Side-chain edits in a nanobody against a plant kinase

The target is a serine/threonine-protein kinase from a flowering plant, possibly just one domain of it: MQLSFQMWTDQLQETINSKKKGDAAFRHNDFKAAIECYTQFIDVGTMVSPTVYARRSLSYLMSDLPQEALSDALQAQVISPVWHIASYLQAAALLALGKKNEAQTPLKEGSVLESQRNNVT

The starting binder is a nanobody of 121 residues: QLQLVESGGGLVQAGGSMRLSCAASGTSSSNIMGWHRQAPGKQRELVARILGGYTYYDDSVKGRFTISRDNTKNTVYLQMNSLKVEDTAVYYCAALYFSLSLSAGDSGLYWGQGTQVTVSS

Numbering runs sequentially along each chain, without an antibody scheme. Every structure and binding effect described here is a computational prediction, with no measurement behind it.

The site is mostly helical. The nanobody's second binding loop, CDR2, meets target Phe26, Asn29, Phe31 and the stretch from Leu61 to Asp64. Its third, CDR3, lies against target Tyr88, Ala92, Leu95, Ala96 and Lys100. Each candidate is made from the best design so far, called the reference, and compared with it.

How does changing binder isoleucine 32 to phenylalanine and leucine 100 to tyrosine alter the interaction? The predicted interaction is greatly diminished. In the reference, Ile32 rests on target Leu61, and Leu100 on target Tyr88. Aromatic rings may be too bulky at one or both spots, but the candidate cannot be placed reliably on the target, so its contacts are unknown.

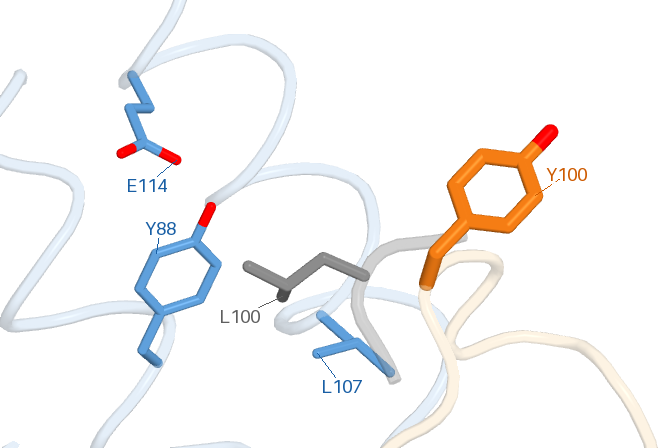
Leucine 100 (gray) to tyrosine (orange), laid onto the reference pose, with target Tyr88, Leu107 and Glu114 in blue. Dashes in these pictures mark polar contacts in a single prediction; the text follows the consensus of the predictions, so the two can differ.

Is the binder likely to gain or lose affinity with leucine 96 to tyrosine and leucine 100 to tryptophan? It is predicted to lose a great deal. Leu96 normally sits against target Ala92, Leu95 and Ala96, a nonpolar helix face. No dependable complex emerges with the two large rings, which suggests crowding without showing which edit is responsible.

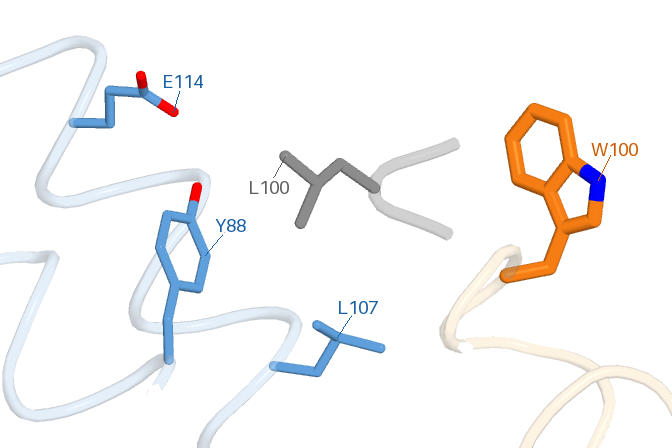
Leucine 100 to tryptophan, laid onto the reference pose beside target Tyr88, Leu107 and Glu114.

Does binding drop with leucine 51 to isoleucine and leucine 100 to lysine? Yes, predicted binding drops sharply, and the binder's placement becomes uncertain. The first edit moves a branch in the side chain touching target Met62, and the second brings a charge to the contact with target Tyr88. Either could disturb nonpolar packing.

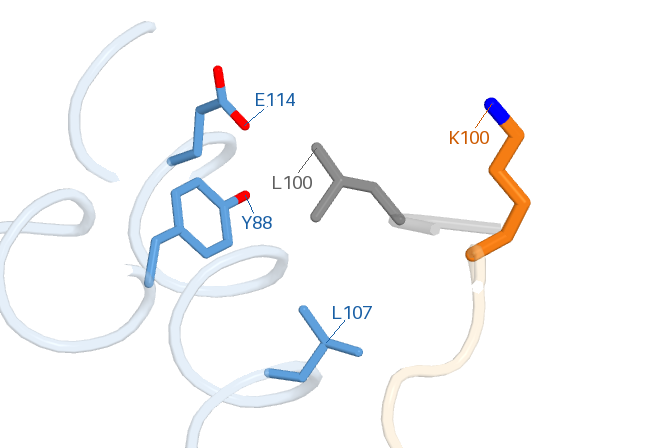
Leucine 100 to lysine, overlaid on the reference pose near target Tyr88, Leu107 and Glu114.

What do leucine 96 to isoleucine and alanine 104 to glycine do to the interaction? The modelled interaction is greatly enhanced, and both edits pass into a new reference. Ile96 keeps target Leu95 and Ala96 but gives up Ala92, while Gly104, like the alanine, only grazes target Gln104. Elsewhere, binder Tyr54 reaches target Leu58, and binder Arg49 loses its packing against target Asp64 while keeping their salt bridge. These contacts do not explain so large a gain. Isoleucine branches nearer the backbone and glycine permits more backbone angles, so either might help CDR3 settle.

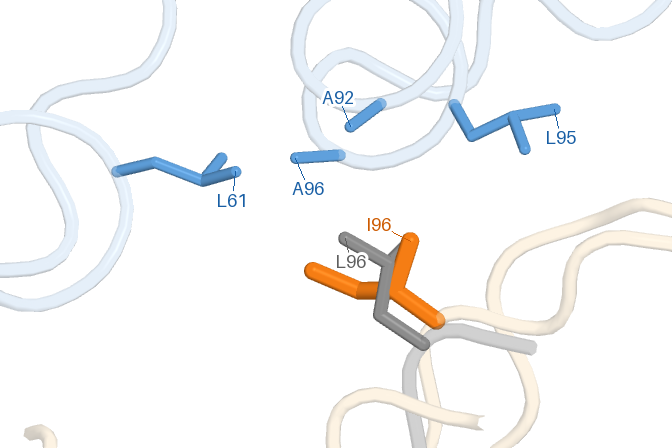
Leucine 96 to isoleucine, with target Leu61, Ala92, Leu95 and Ala96.

Should we expect more or less affinity from tyrosine 56 to phenylalanine with isoleucine 96 to threonine? Much less is predicted. Phe56 keeps the tyrosine's contacts with target Phe31, Met62 and Ser63. Thr96 holds target Leu95 but loses Ala96, and among other shifts, binder Leu46 leaves target Asp64. A small polar residue plausibly covers the nonpolar helix poorly, though the missing hydroxyl at 56 may also matter.

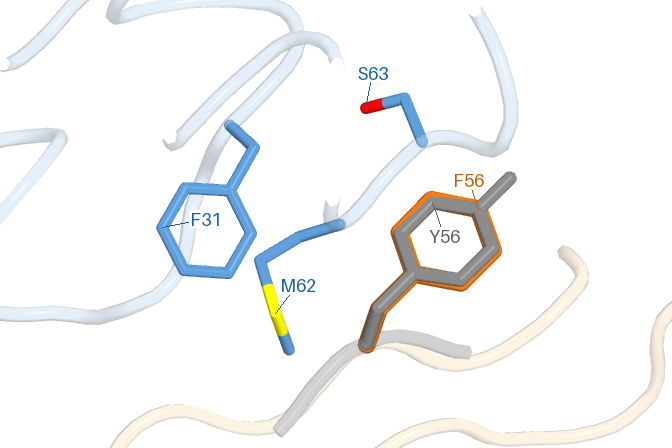
Tyrosine 56 to phenylalanine, with target Phe31, Met62 and Ser63.

With threonine 55 to valine and isoleucine 96 to leucine, does binding fall? Yes, computed binding falls. Val55 retains the backbone hydrogen bond to target Asn29 but, lacking a hydroxyl, trades the side-chain bond for simple packing. Leu96 regains target Ala92, so touching more residues is no guarantee of a better candidate. The cost could lie with either edit.

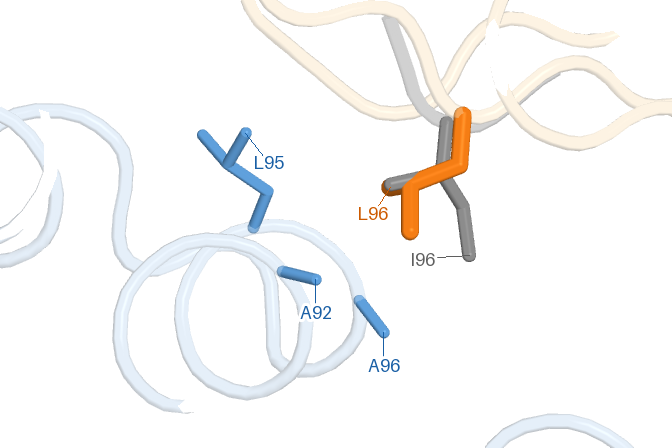
Isoleucine 96 to leucine, with target Ala92, Leu95 and Ala96.

How does the interaction respond to phenylalanine 98 to valine alone? It is predicted to weaken greatly. The ring lies against target Ala92 and Leu95, whereas valine only brushes those two and Leu107. Both side chains are nonpolar, so the likely trouble is reach: valine seems too short to fill this space.

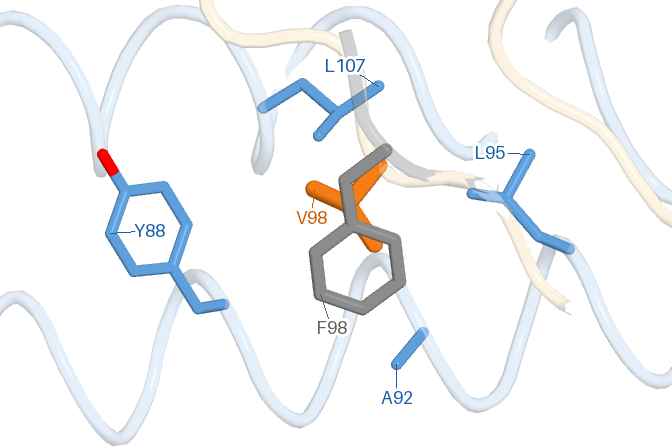
Phenylalanine 98 to valine, with target Tyr88, Ala92, Leu95 and Leu107.

Is affinity gained or lost with isoleucine 96 to leucine and serine 101 to lysine? A large loss is expected. Leu96 again adds target Ala92, and neither residue at 101 makes a lasting contact. The binder shifts, however, and target Leu58 now meets binder Leu51 instead of Tyr54. Lysine might act indirectly through the loop's shape, but its effect cannot be separated from the leucine's.

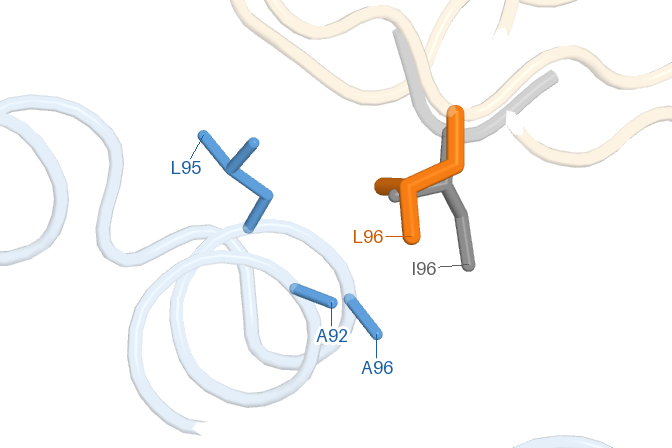
Isoleucine 96 to leucine, beside target Ala92, Leu95 and Ala96.

Does binding decline with isoleucine 96 to tyrosine and glycine 105 to glutamate? Yes, predicted binding declines steeply, and no trustworthy arrangement is found. In the reference, the backbone of Gly105 hydrogen-bonds to target Lys100. Glutamate might seem a natural partner for that lysine, but it also restricts the backbone, and tyrosine may be too large beside target Leu95 and Ala96.

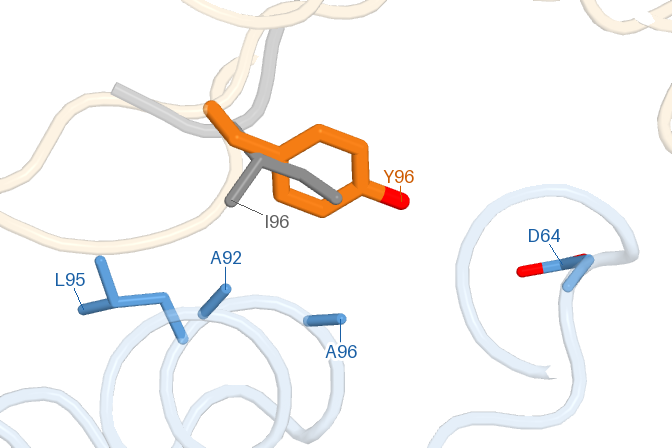
Isoleucine 96 to tyrosine, laid onto the reference pose with target Asp64, Ala92, Leu95 and Ala96.

What becomes of the interaction with isoleucine 96 to leucine and glycine 105 to serine? The computed interaction is diminished. Ser105 preserves the backbone bond to target Lys100, so that bond does not require glycine. Leu96 picks up target Ala92, while binder Tyr54 loses target Leu58. This reverses contact changes seen when Ile96 arrived, hinting that position 96 influences how CDR2 sits.

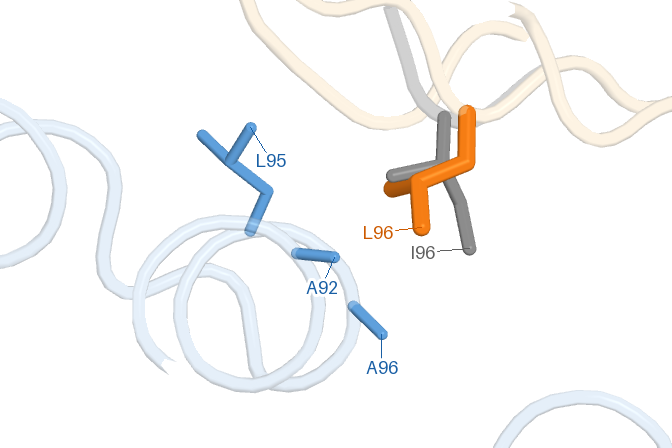
Isoleucine 96 to leucine, shown against target Ala92, Leu95 and Ala96.

Would tyrosine 54 to glutamine raise or lower affinity? It lowers predicted affinity by a wide margin. Tyr54 nestles against target Phe26, Phe31 and Leu58, a nonpolar cluster well suited to an aromatic ring. With glutamine the binder has no well-defined placement, probably because a flexible polar amide cannot replace that broad, flat surface.

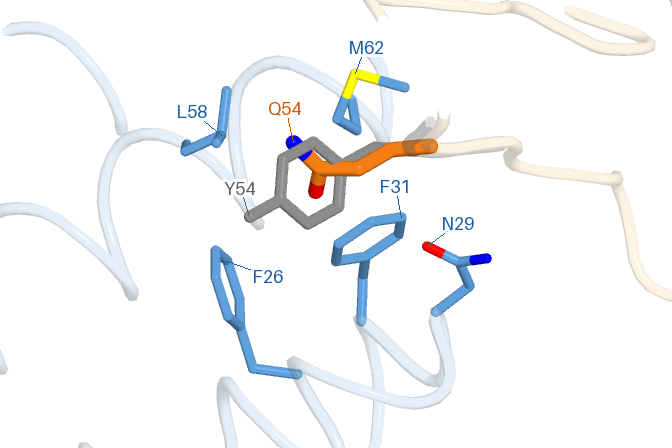
Tyrosine 54 to glutamine, overlaid on the reference pose with target Phe26, Asn29, Phe31, Leu58 and Met62.

Does binding drop with tyrosine 56 to asparagine and tyrosine 97 to serine? No, predicted binding climbs, and this candidate becomes the reference. Asn56 still touches target Phe31 and Met62, loses Ser63, and adds a hydrogen bond to the Met62 backbone. Position 97 only skims target Leu95 before and after. Binder His36 gains a hydrogen bond to target Asp64, while binder Thr55 loses its side-chain bond to target Asn29. The new polar contacts may outweigh the losses, but the credit belongs to the pair.

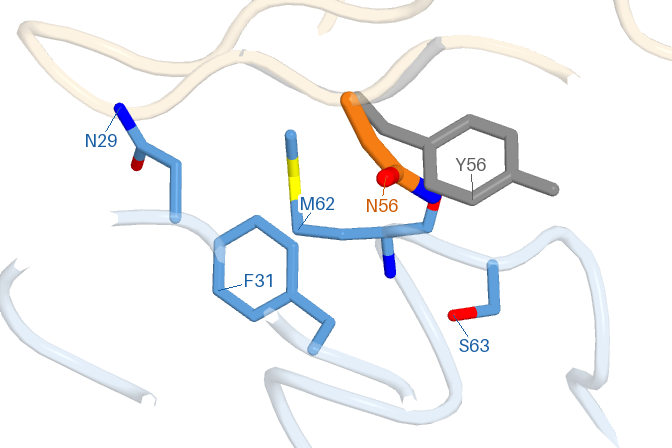
Tyrosine 56 to asparagine, with target Asn29, Phe31, Met62 and Ser63.

How do leucine 51 to arginine and phenylalanine 98 to tryptophan alter the interaction? The modelled interaction is greatly diminished, leaving no reliable contacts to inspect. Leu51 had covered target Met62, and Phe98 target Ala92, Leu95 and Leu107. Arginine may bury a charge against a nonpolar surface, tryptophan may overfill its space, or both.

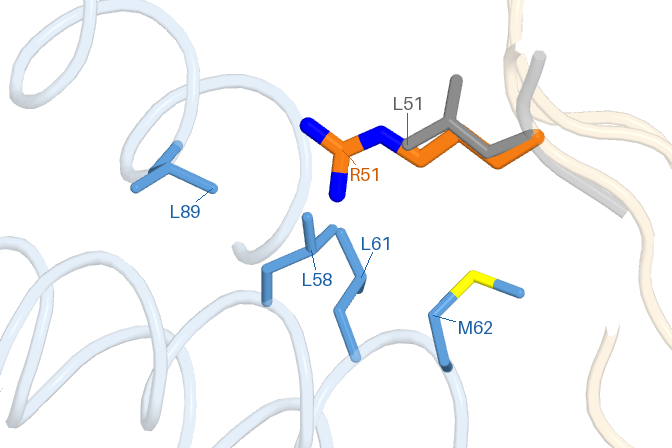
Leucine 51 to arginine, laid onto the reference pose with target Leu58, Leu61, Met62 and Leu89.

Which way does affinity move with glycine 53 to aspartate and glycine 104 to alanine? It is expected to fall a long way, and the complex cannot be modelled with confidence. Gly53 scarcely meets target Asn29, and Gly104 scarcely meets target Lys100 and Gln104, so direct contacts explain little. One or both loops may depend on glycine's flexibility or small size.

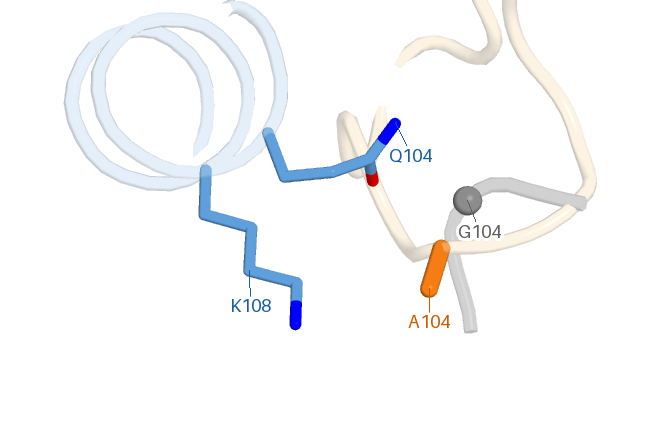
Glycine 104 to alanine, overlaid on the reference pose near target Gln104 and Lys108.

Does phenylalanine 98 to leucine reduce binding? No, computed binding rises, and the edit joins the reference. Leu98 keeps target Ala92 and Leu107 and exchanges Leu95 for Ala91. Nearby, binder Leu100 gains contact with target Lys108, and binder Ser107 hydrogen-bonds to target Gln104. Leucine reaches farther than valine yet is less bulky than phenylalanine, which may let the loop fit more closely.

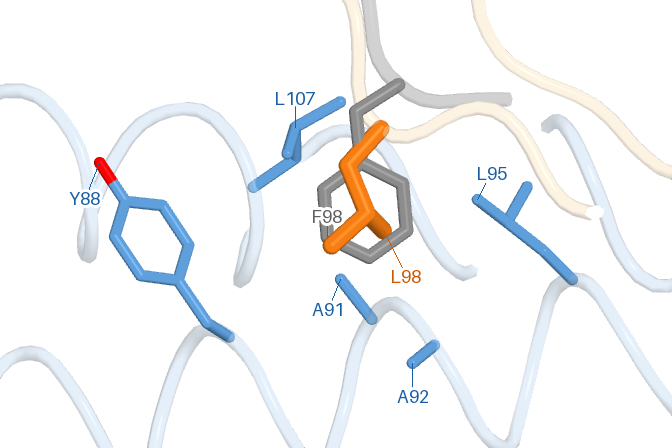
Phenylalanine 98 to leucine, with target Tyr88, Ala91, Ala92, Leu95 and Leu107.

What happens to the interaction with arginine 49 to leucine and isoleucine 96 to leucine? It is predicted to be far weaker, with no convincing placement. Arg49 forms a salt bridge with target Asp64, hydrogen-bonds to the backbone of target Leu61 and leans on target Met62. A leucine side chain can make neither polar link, a plausible cost, although the edit at 96, beside target Leu95 and Ala96, may contribute.

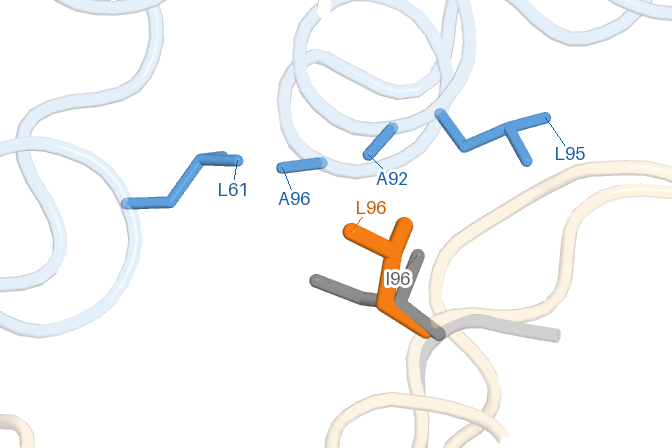
Isoleucine 96 to leucine, laid onto the reference pose with target Leu61, Ala92, Leu95 and Ala96.

The best design of the series carries Asn56, Ile96, Ser97, Leu98 and Gly104, and is predicted to bind far better than the start: QLQLVESGGGLVQAGGSMRLSCAASGTSSSNIMGWHRQAPGKQRELVARILGGYTNYDDSVKGRFTISRDNTKNTVYLQMNSLKVEDTAVYYCAAISLSLSLSGGDSGLYWGQGTQVTVSS

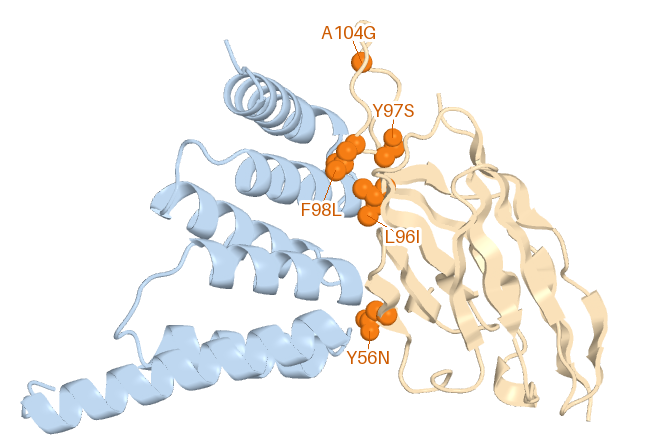
The whole final complex, with the target pale blue, the binder pale orange and side chains that differ from the start as orange spheres.

What, then, does this target want from a binder? In CDR2, the predictions favor an aromatic Tyr54 against target Phe26 and Phe31, and a nonpolar Leu51 against target Met62. Polar links surround that patch: binder Arg49 and His36 to target Asp64, the binder's Thr55 backbone to target Asn29, and binder Asn56, favored together with Ser97, to the target's Met62 backbone.

In CDR3, they favor medium-sized aliphatic side chains: Ile96 on target Leu95 and Ala96, Leu98 among target Ala91, Ala92 and Leu107, and Leu100 on target Leu107 and Lys108. Gly104 accompanies them, and Ser107 bonds to target Lys100 and Gln104.

The clearest things to avoid, each tested alone, are glutamine at binder position 54 and the short valine at 98. Paired edits argue less directly against large rings at 96 or 100, leucine or threonine at 96, new charges in the loops, and giving up Arg49 or the glycines at 53, 104 and 105.